# Fitting a minibinder to a K Homology domain protein

How can a small helical protein cover exposed nonpolar side chains while also satisfying the charges around them? The site on this target, a K Homology domain-containing protein from Sulfolobaceae, poses that problem by mixing methionines and tyrosines with acidic and basic residues.

Target sequence: MYITVPDDKINLVKSILGRLEEISNTKIEFDEKTKSIRVIPKDNNAYEAMKVVSVIKAIGVGFDVDEAMKLMRDDYVLDIIDLKDSTNGPEDMKRIKGRIIGEKGKTKKIIQEYTGVNIIITDHYVGILGTIEQADIAKRAIEMLIKGKEHSTVYKYLDKAERELSLFNVNRALKEGLDNT

Starting binder, 63 residues: LNIDPSTPQGRRLLRRALELAKEAYGEAETIERDQPSLATPEAAREDKEAATGLIQEFERLLA

Here is the predicted structure of the unmutated complex.
């Protein structure tokens, strides 16, 4: 599997390739000429190779190493939203990014706090890093903002989604407790 | 693979993994056709075969 990253991320990616090879049992080749990275699975561990690709992509969009390395967990995912798919030119892009960030970063901070995801917003991408359930909620909240929903509507959605996850976890714990008695 | 296909969470993770494997296959085809300086034809075939293996495995688990 081949990956490229922005030039300013190459040295950071190169600094972790040995670590990634060790924990994933993959071979990772870097080509100095093309500045490309190839991840090669060993011993039928192609799923581990997919997680390695996700780590490198996360660094490429601007996540730090500690954040990106969480993607080696089976329950962690990376979602990348290309804002060019949903916007009409540079001014619309800037407006939409402003809605997602919010005043003094308030909206981004609220999404991260309610869901537990890490969010990066750079160029024309929004990166979302978290568990599959966290990422699904955060992605939906961001899509609502892109579509022009009011921030109050988005915050109500986030509050409801967090409560439903908390209620689901309580009900599972109660059910598991009864099954164990 | 430590994903339980019998759980709703496990099935969502598998469907996402399947989607990524299909994208990896499509990227390998694009590189083979349009970016020969990035990958040899042999490397592109190997990447397509690995992606096909993942697609088949995930489809089996989701069946």

Every structure and binding effect here is computed rather than measured. Each round makes substitutions in the working design, the best binder so far, and is judged against it.

## Round 1: N2S + D47E

Binder Asn2 grazes target Asp74, while Asp47, in helix 2, bonds to the target's Met1 backbone and Arg38. What do serine and a longer acid do?

Prediction: The pair underperforms in silico. Ser2 gains a backbone hydrogen bond and Glu47 keeps both partners, but binder Ala43 loses its backbone bond to target Arg38. The extra length may disturb neighbouring contacts.

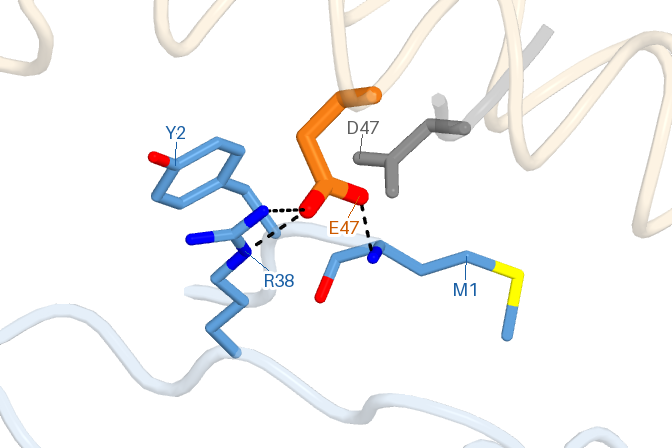
D47E beside target Met1, Tyr2 and Arg38, with the old side chain gray, the new orange and the target blue. The close-ups each come from a single predicted structure, whose polar contacts are dashed; the description keeps to bonds found in a majority of the models.

## Round 2: R16K + A43K

In helix 1, Arg16 meets target Val77, the Leu78 backbone and Asp79. In helix 2, Ala43 meets target Tyr2 and Arg38. Can lysine replace both?

Prediction: This is predicted to be severely damaging. No reliable pose emerges, so the cause is uncertain, though lysine offers fewer hydrogen bonds than arginine.

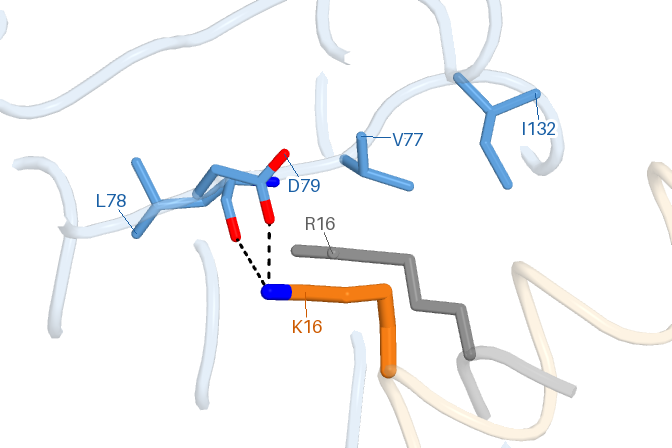
R16K with target Val77, Leu78, Asp79 and Ile132.

## Round 3: E46K + F58G

Along helix 2, Glu46 pairs with target Arg38 and Phe58 rests on target Tyr47. What follows from reversing the charge and removing the ring?

Prediction: The variant is far inferior by the score and cannot be placed reliably. Repulsion, lost packing and a looser helix could each contribute.

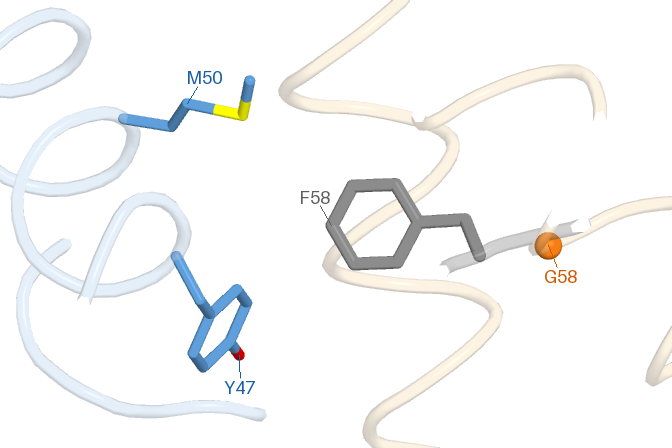
F58G with target Tyr47 and Met50.

## Round 4: R16K + A17I

Binder Arg16 forms a salt bridge with target Asp79, and neighbouring Ala17 skims target Tyr47 and Met50. How do lysine and isoleucine fare?

Prediction: They are predicted to diminish binding. Without a dependable pose, contacts cannot explain why.

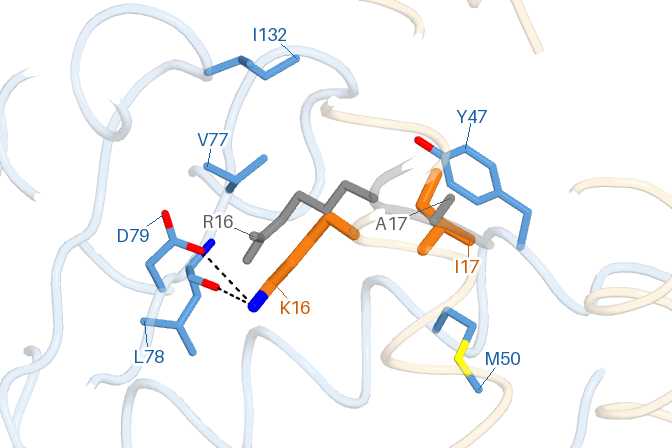
R16K + A17I near target Tyr47, Met50, Val77 and Asp79.

## Round 5: L38S + A51L

Leu38, in the loop between the binder's helices, leans on target Tyr2. Ala51, in helix 2, has no steady partner. What if the first shrinks and the second grows?

Prediction: The pair is predicted to boost binding greatly and enters the working design. Ser38 meets target Thr34, and Leu51 reaches target Met1 and Met50. Covering those methionines plausibly helps, although neither substitution is tested alone.

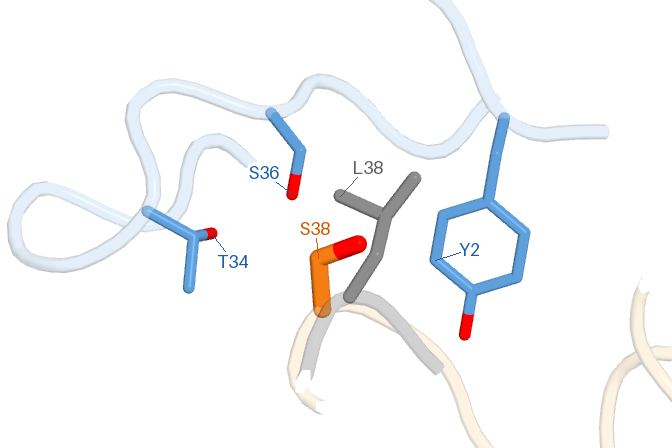
L38S with target Tyr2, Thr34 and Ser36.

## Round 6: R16S

Binder Arg16 reaches across to target Val77, Leu78 and Asp79. Can a small polar residue serve instead?

Prediction: Serine underperforms badly in silico, yielding no trustworthy pose. This lone substitution shows that the position matters, probably through arginine's reach and charge.

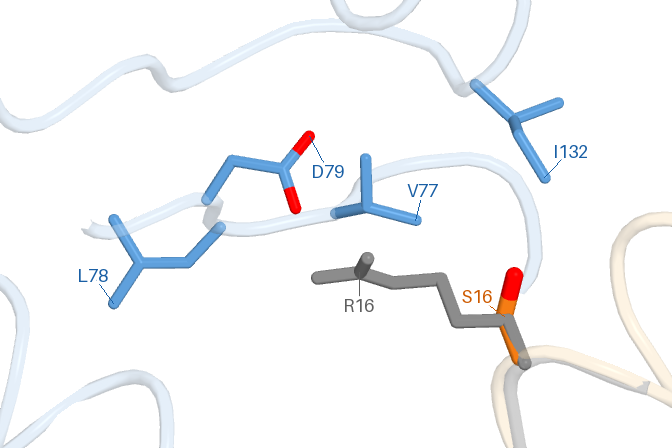
R16S laid onto the earlier design's pose, near target Val77, Leu78, Asp79 and Ile132.

## Round 7: A24L + L54A

Ala24, in helix 1, lacks a steady contact, while Leu54, in helix 2, lies against target Ala46 and Tyr47. What happens when they trade side chains?

Prediction: The swap is superior by the score and is carried forward. Leu24 only brushes target Met1, Met50 and Val53, and Ala54 grazes target Ala46. Binder Arg16 gains a salt bridge to target Asp136, so the benefit may come from altered seating.

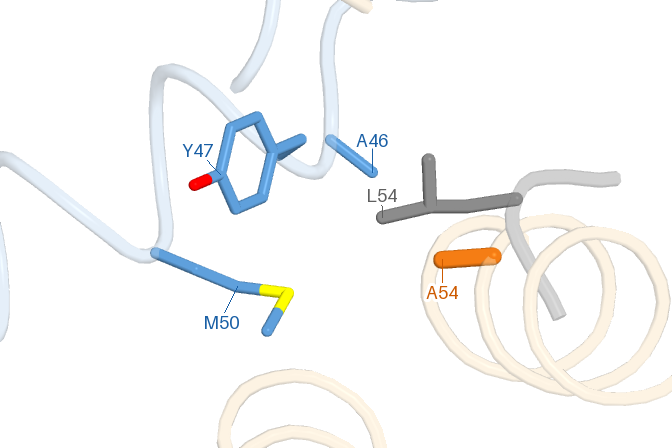
L54A with target Ala46, Tyr47 and Met50.

## Round 8: L20M + A39Y

Leu20, in helix 1, touches target Met50, and Ala39, in the binder's loop, touches target Tyr2. Do longer side chains change anything?

Prediction: Both are predicted to be tolerated, without gain, and the working design stands. Met20 adds target Val53 and Tyr39 keeps the old partner, but contacts lost elsewhere may offset the addition.

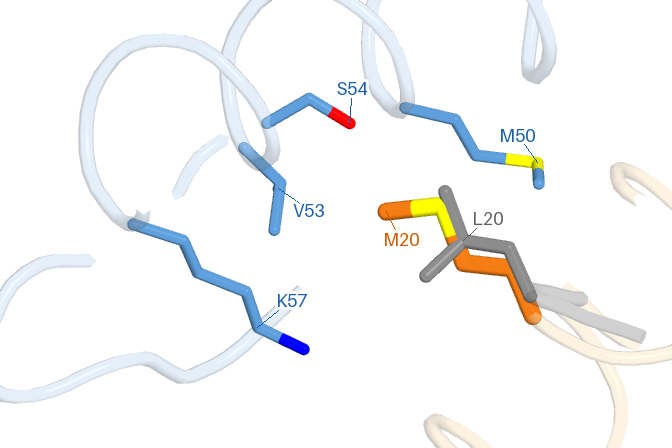
L20M with target Met50, Val53, Ser54 and Lys57.

## Round 9: D47E

Binder Asp47 links the target's Met1 backbone and Arg38. What does one extra methylene do on its own?

Prediction: It is predicted to diminish binding. Glu47 keeps both links and adds target Tyr2, yet binder Ala43 again loses its backbone bond. The shorter acid seems to space the chains better.

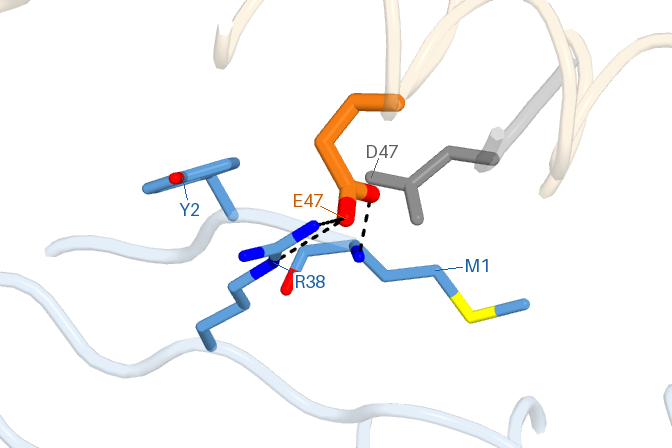
D47E with target Met1, Tyr2 and Arg38.

## Round 10: E46D + A54Q

Binder Glu46 pairs with target Arg38, and binder Ala54 hardly reaches target Ala46. How does a shorter acid combine with glutamine?

Prediction: The variant is level by the score and is not kept. Asp46 loses the salt bridge, while Gln54 contacts target Ala46 and bonds to the target's Tyr47 backbone. The effects may cancel, or both may be small.

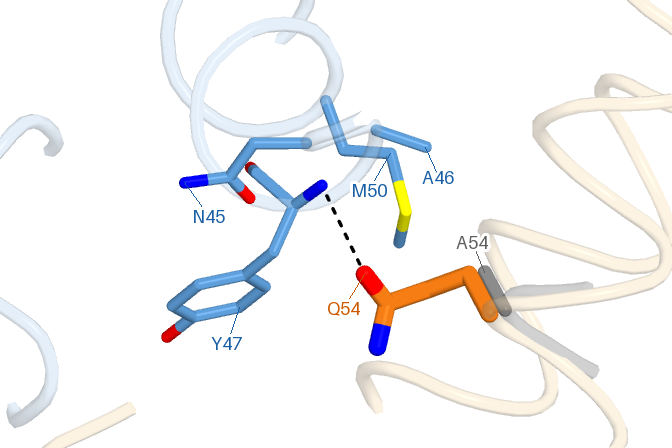
A54Q with target Asn45, Ala46, Tyr47 and Met50.

## Round 11: N2Y + A21Y

Asn2, in the binder's opening loop, grazes target Asp74, and Ala21, in helix 1, sits against target Met50. What do two tyrosines bring?

Prediction: They are predicted to be highly damaging. Binder Tyr2 stays peripheral, while Tyr21 engages target Ala46, Tyr47 and Met50. Binder Phe58 loses that methionine, suggesting crowding, though the contacts hardly explain so large a drop.

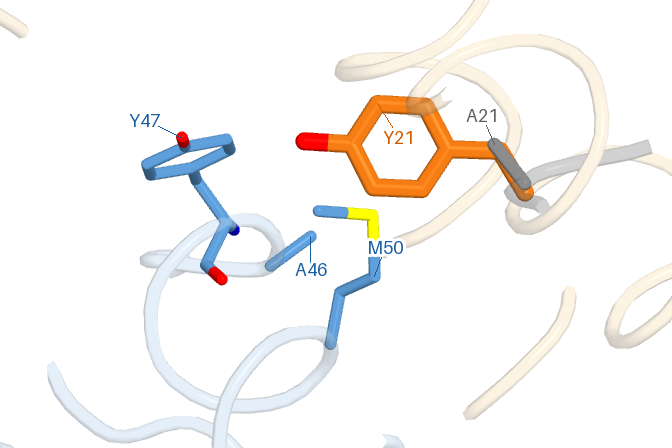
A21Y with target Ala46, Tyr47 and Met50.

## Round 12: S37A + A43S

The binder's loop residue Ser37 skims target Thr34, while its Ala43 nestles against target Tyr2 and Arg38. Does moving a hydroxyl between them matter?

Prediction: Little changes in silico, and the working design stays. Ser43 hydrogen-bonds to target Tyr2, perhaps merely compensating for contacts lost nearby.

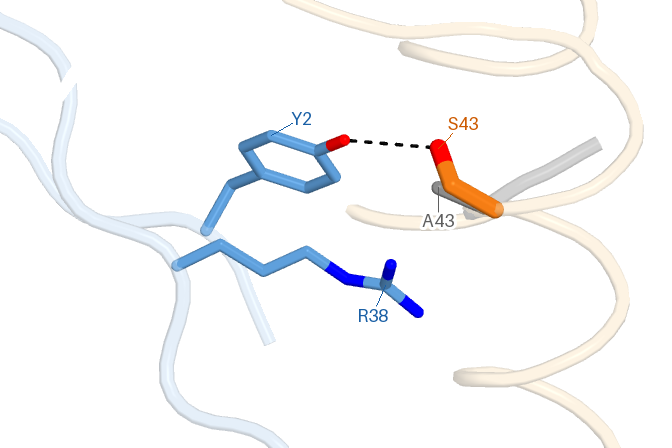
A43S with target Tyr2 and Arg38.

## Round 13: S38I

Binder Ser38 touches target Thr34 and makes a backbone bond to target Ser36. How does isoleucine compare?

Prediction: It is predicted to be tolerated but is not adopted. Ile38 gains target Tyr2 and loses the bond. This indifference hints that binder Leu51 drives the gain in round 5.

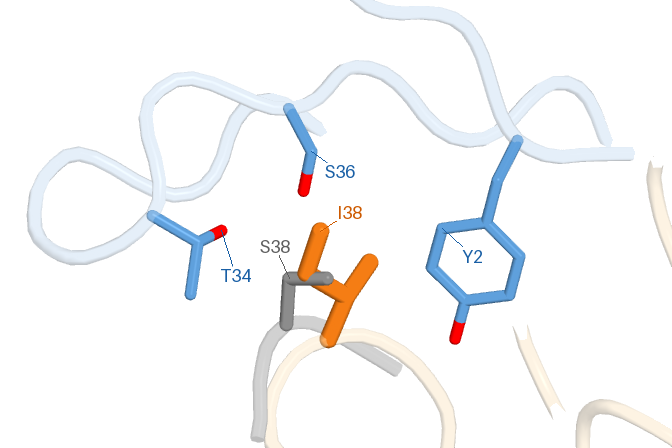
S38I with target Tyr2, Thr34 and Ser36.

## Round 14: L13I

Leu13, in helix 1, lies against target Asp75 and Ile132. What does shifting its branch point do?

Prediction: Isoleucine outperforms leucine in silico and joins the working design. It keeps both partners and adds target Asp74, while binder Glu27 replaces Glu23 in pairing with target Lys57. A better shape match is the likely reason.

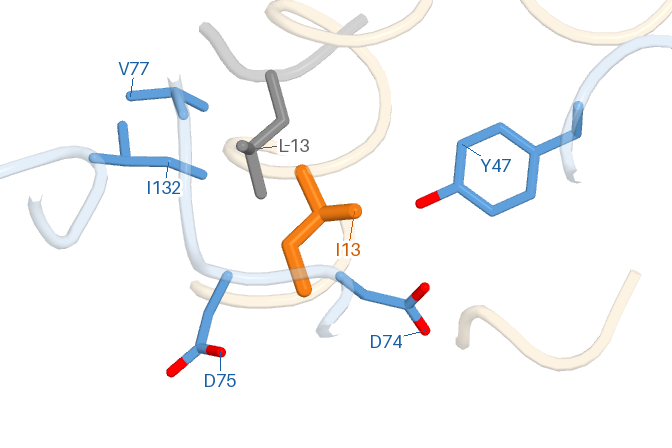
L13I with target Asp74, Asp75 and Ile132.

## Round 15: R16M + E46K

Binder Arg16 now bridges target Asp79 and Asp136, and binder Glu46 pairs with target Arg38. What if one charge is removed and the other reversed?

Prediction: Binding is predicted to diminish sharply. Met16 rests on target Val77 and Asp79, and Lys46 scarcely reaches target Arg38. Losing the salt bridges at both positions probably accounts for this.

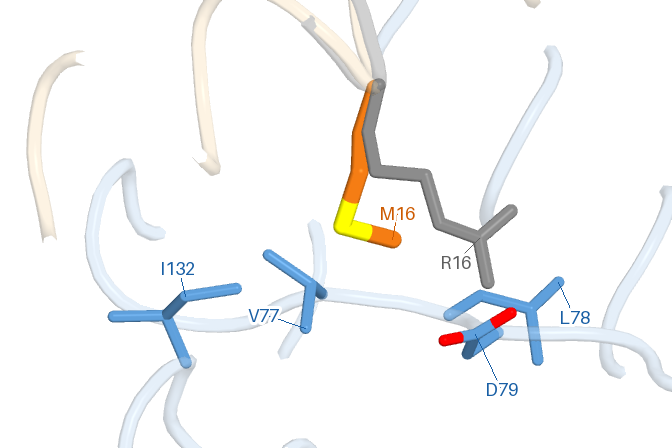
R16M, with the old binder laid onto the new pose, near target Val77, Leu78, Asp79 and Ile132.

## Round 16: R16Y + A44K

Besides its acidic partners, binder Arg16 contacts target Val77 and Ile132. Ala44, in helix 2, brushes target Tyr2. Do tyrosine and lysine suit these places?

Prediction: By the score, the pair is far inferior. Tyr16 touches target Val77 and bonds to the target's Leu78 backbone, while Lys44 finds no steady partner. Packing and a hydrogen bond apparently cannot replace arginine's charge.

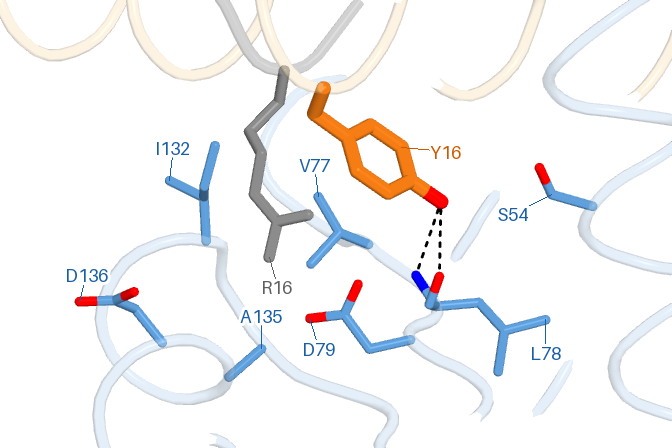
R16Y with target Val77, Leu78, Asp79 and Asp136.

## Round 17: I3F + S38I

In the binder's loops, Ile3 contacts target Tyr47 and Asp74, and Ser38 contacts target Thr34 and Ser36. What does more nonpolar bulk do?

Prediction: The variant performs about equally in silico and is set aside. Phe3 keeps the same partners and Ile38 shifts to target Tyr2, suggesting that both positions are accommodating.

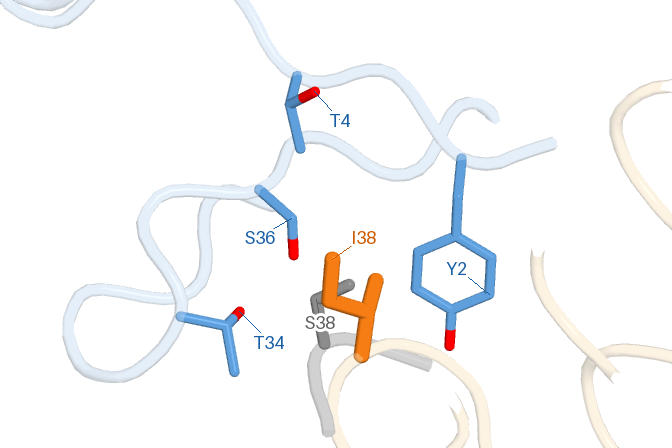
S38I with target Tyr2, Thr4, Thr34 and Ser36.

## What this target wants

The best design carries L13I + A24L + L38S + A51L + L54A and far outperforms the start in silico, with a confidently modelled interface.

Its sequence: LNIDPSTPQGRRILRRALELAKELYGEAETIERDQPSSATPEAAREDKEALTGAIQEFERLLA

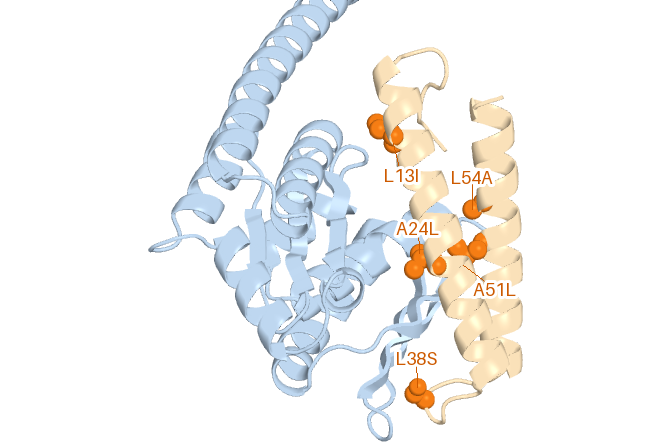
The whole final complex, with the target pale blue, the binder pale orange and side chains that differ from the start as orange spheres.

The predictions favor arginine at binder position 16, facing target Asp79 and Asp136, since every variant lacking it underperforms. They also favor isoleucine over leucine at 13, and aspartate over glutamate at 47, beside target Met1 and Arg38.

Between these anchors they favor nonpolar cover, with binder Leu20, Ala21, Leu24, Leu51 and Phe58 around target Met50, and Phe58 also on target Tyr47. Binder loop positions 3 and 37 to 39 appear more permissive.

They argue against the binder combinations containing Lys43, Lys46, Gly58 or Tyr21, although none of these is tested alone. Extra contacts are no guarantee of stronger predicted binding, so favor side chains that fit while preserving the charged anchors.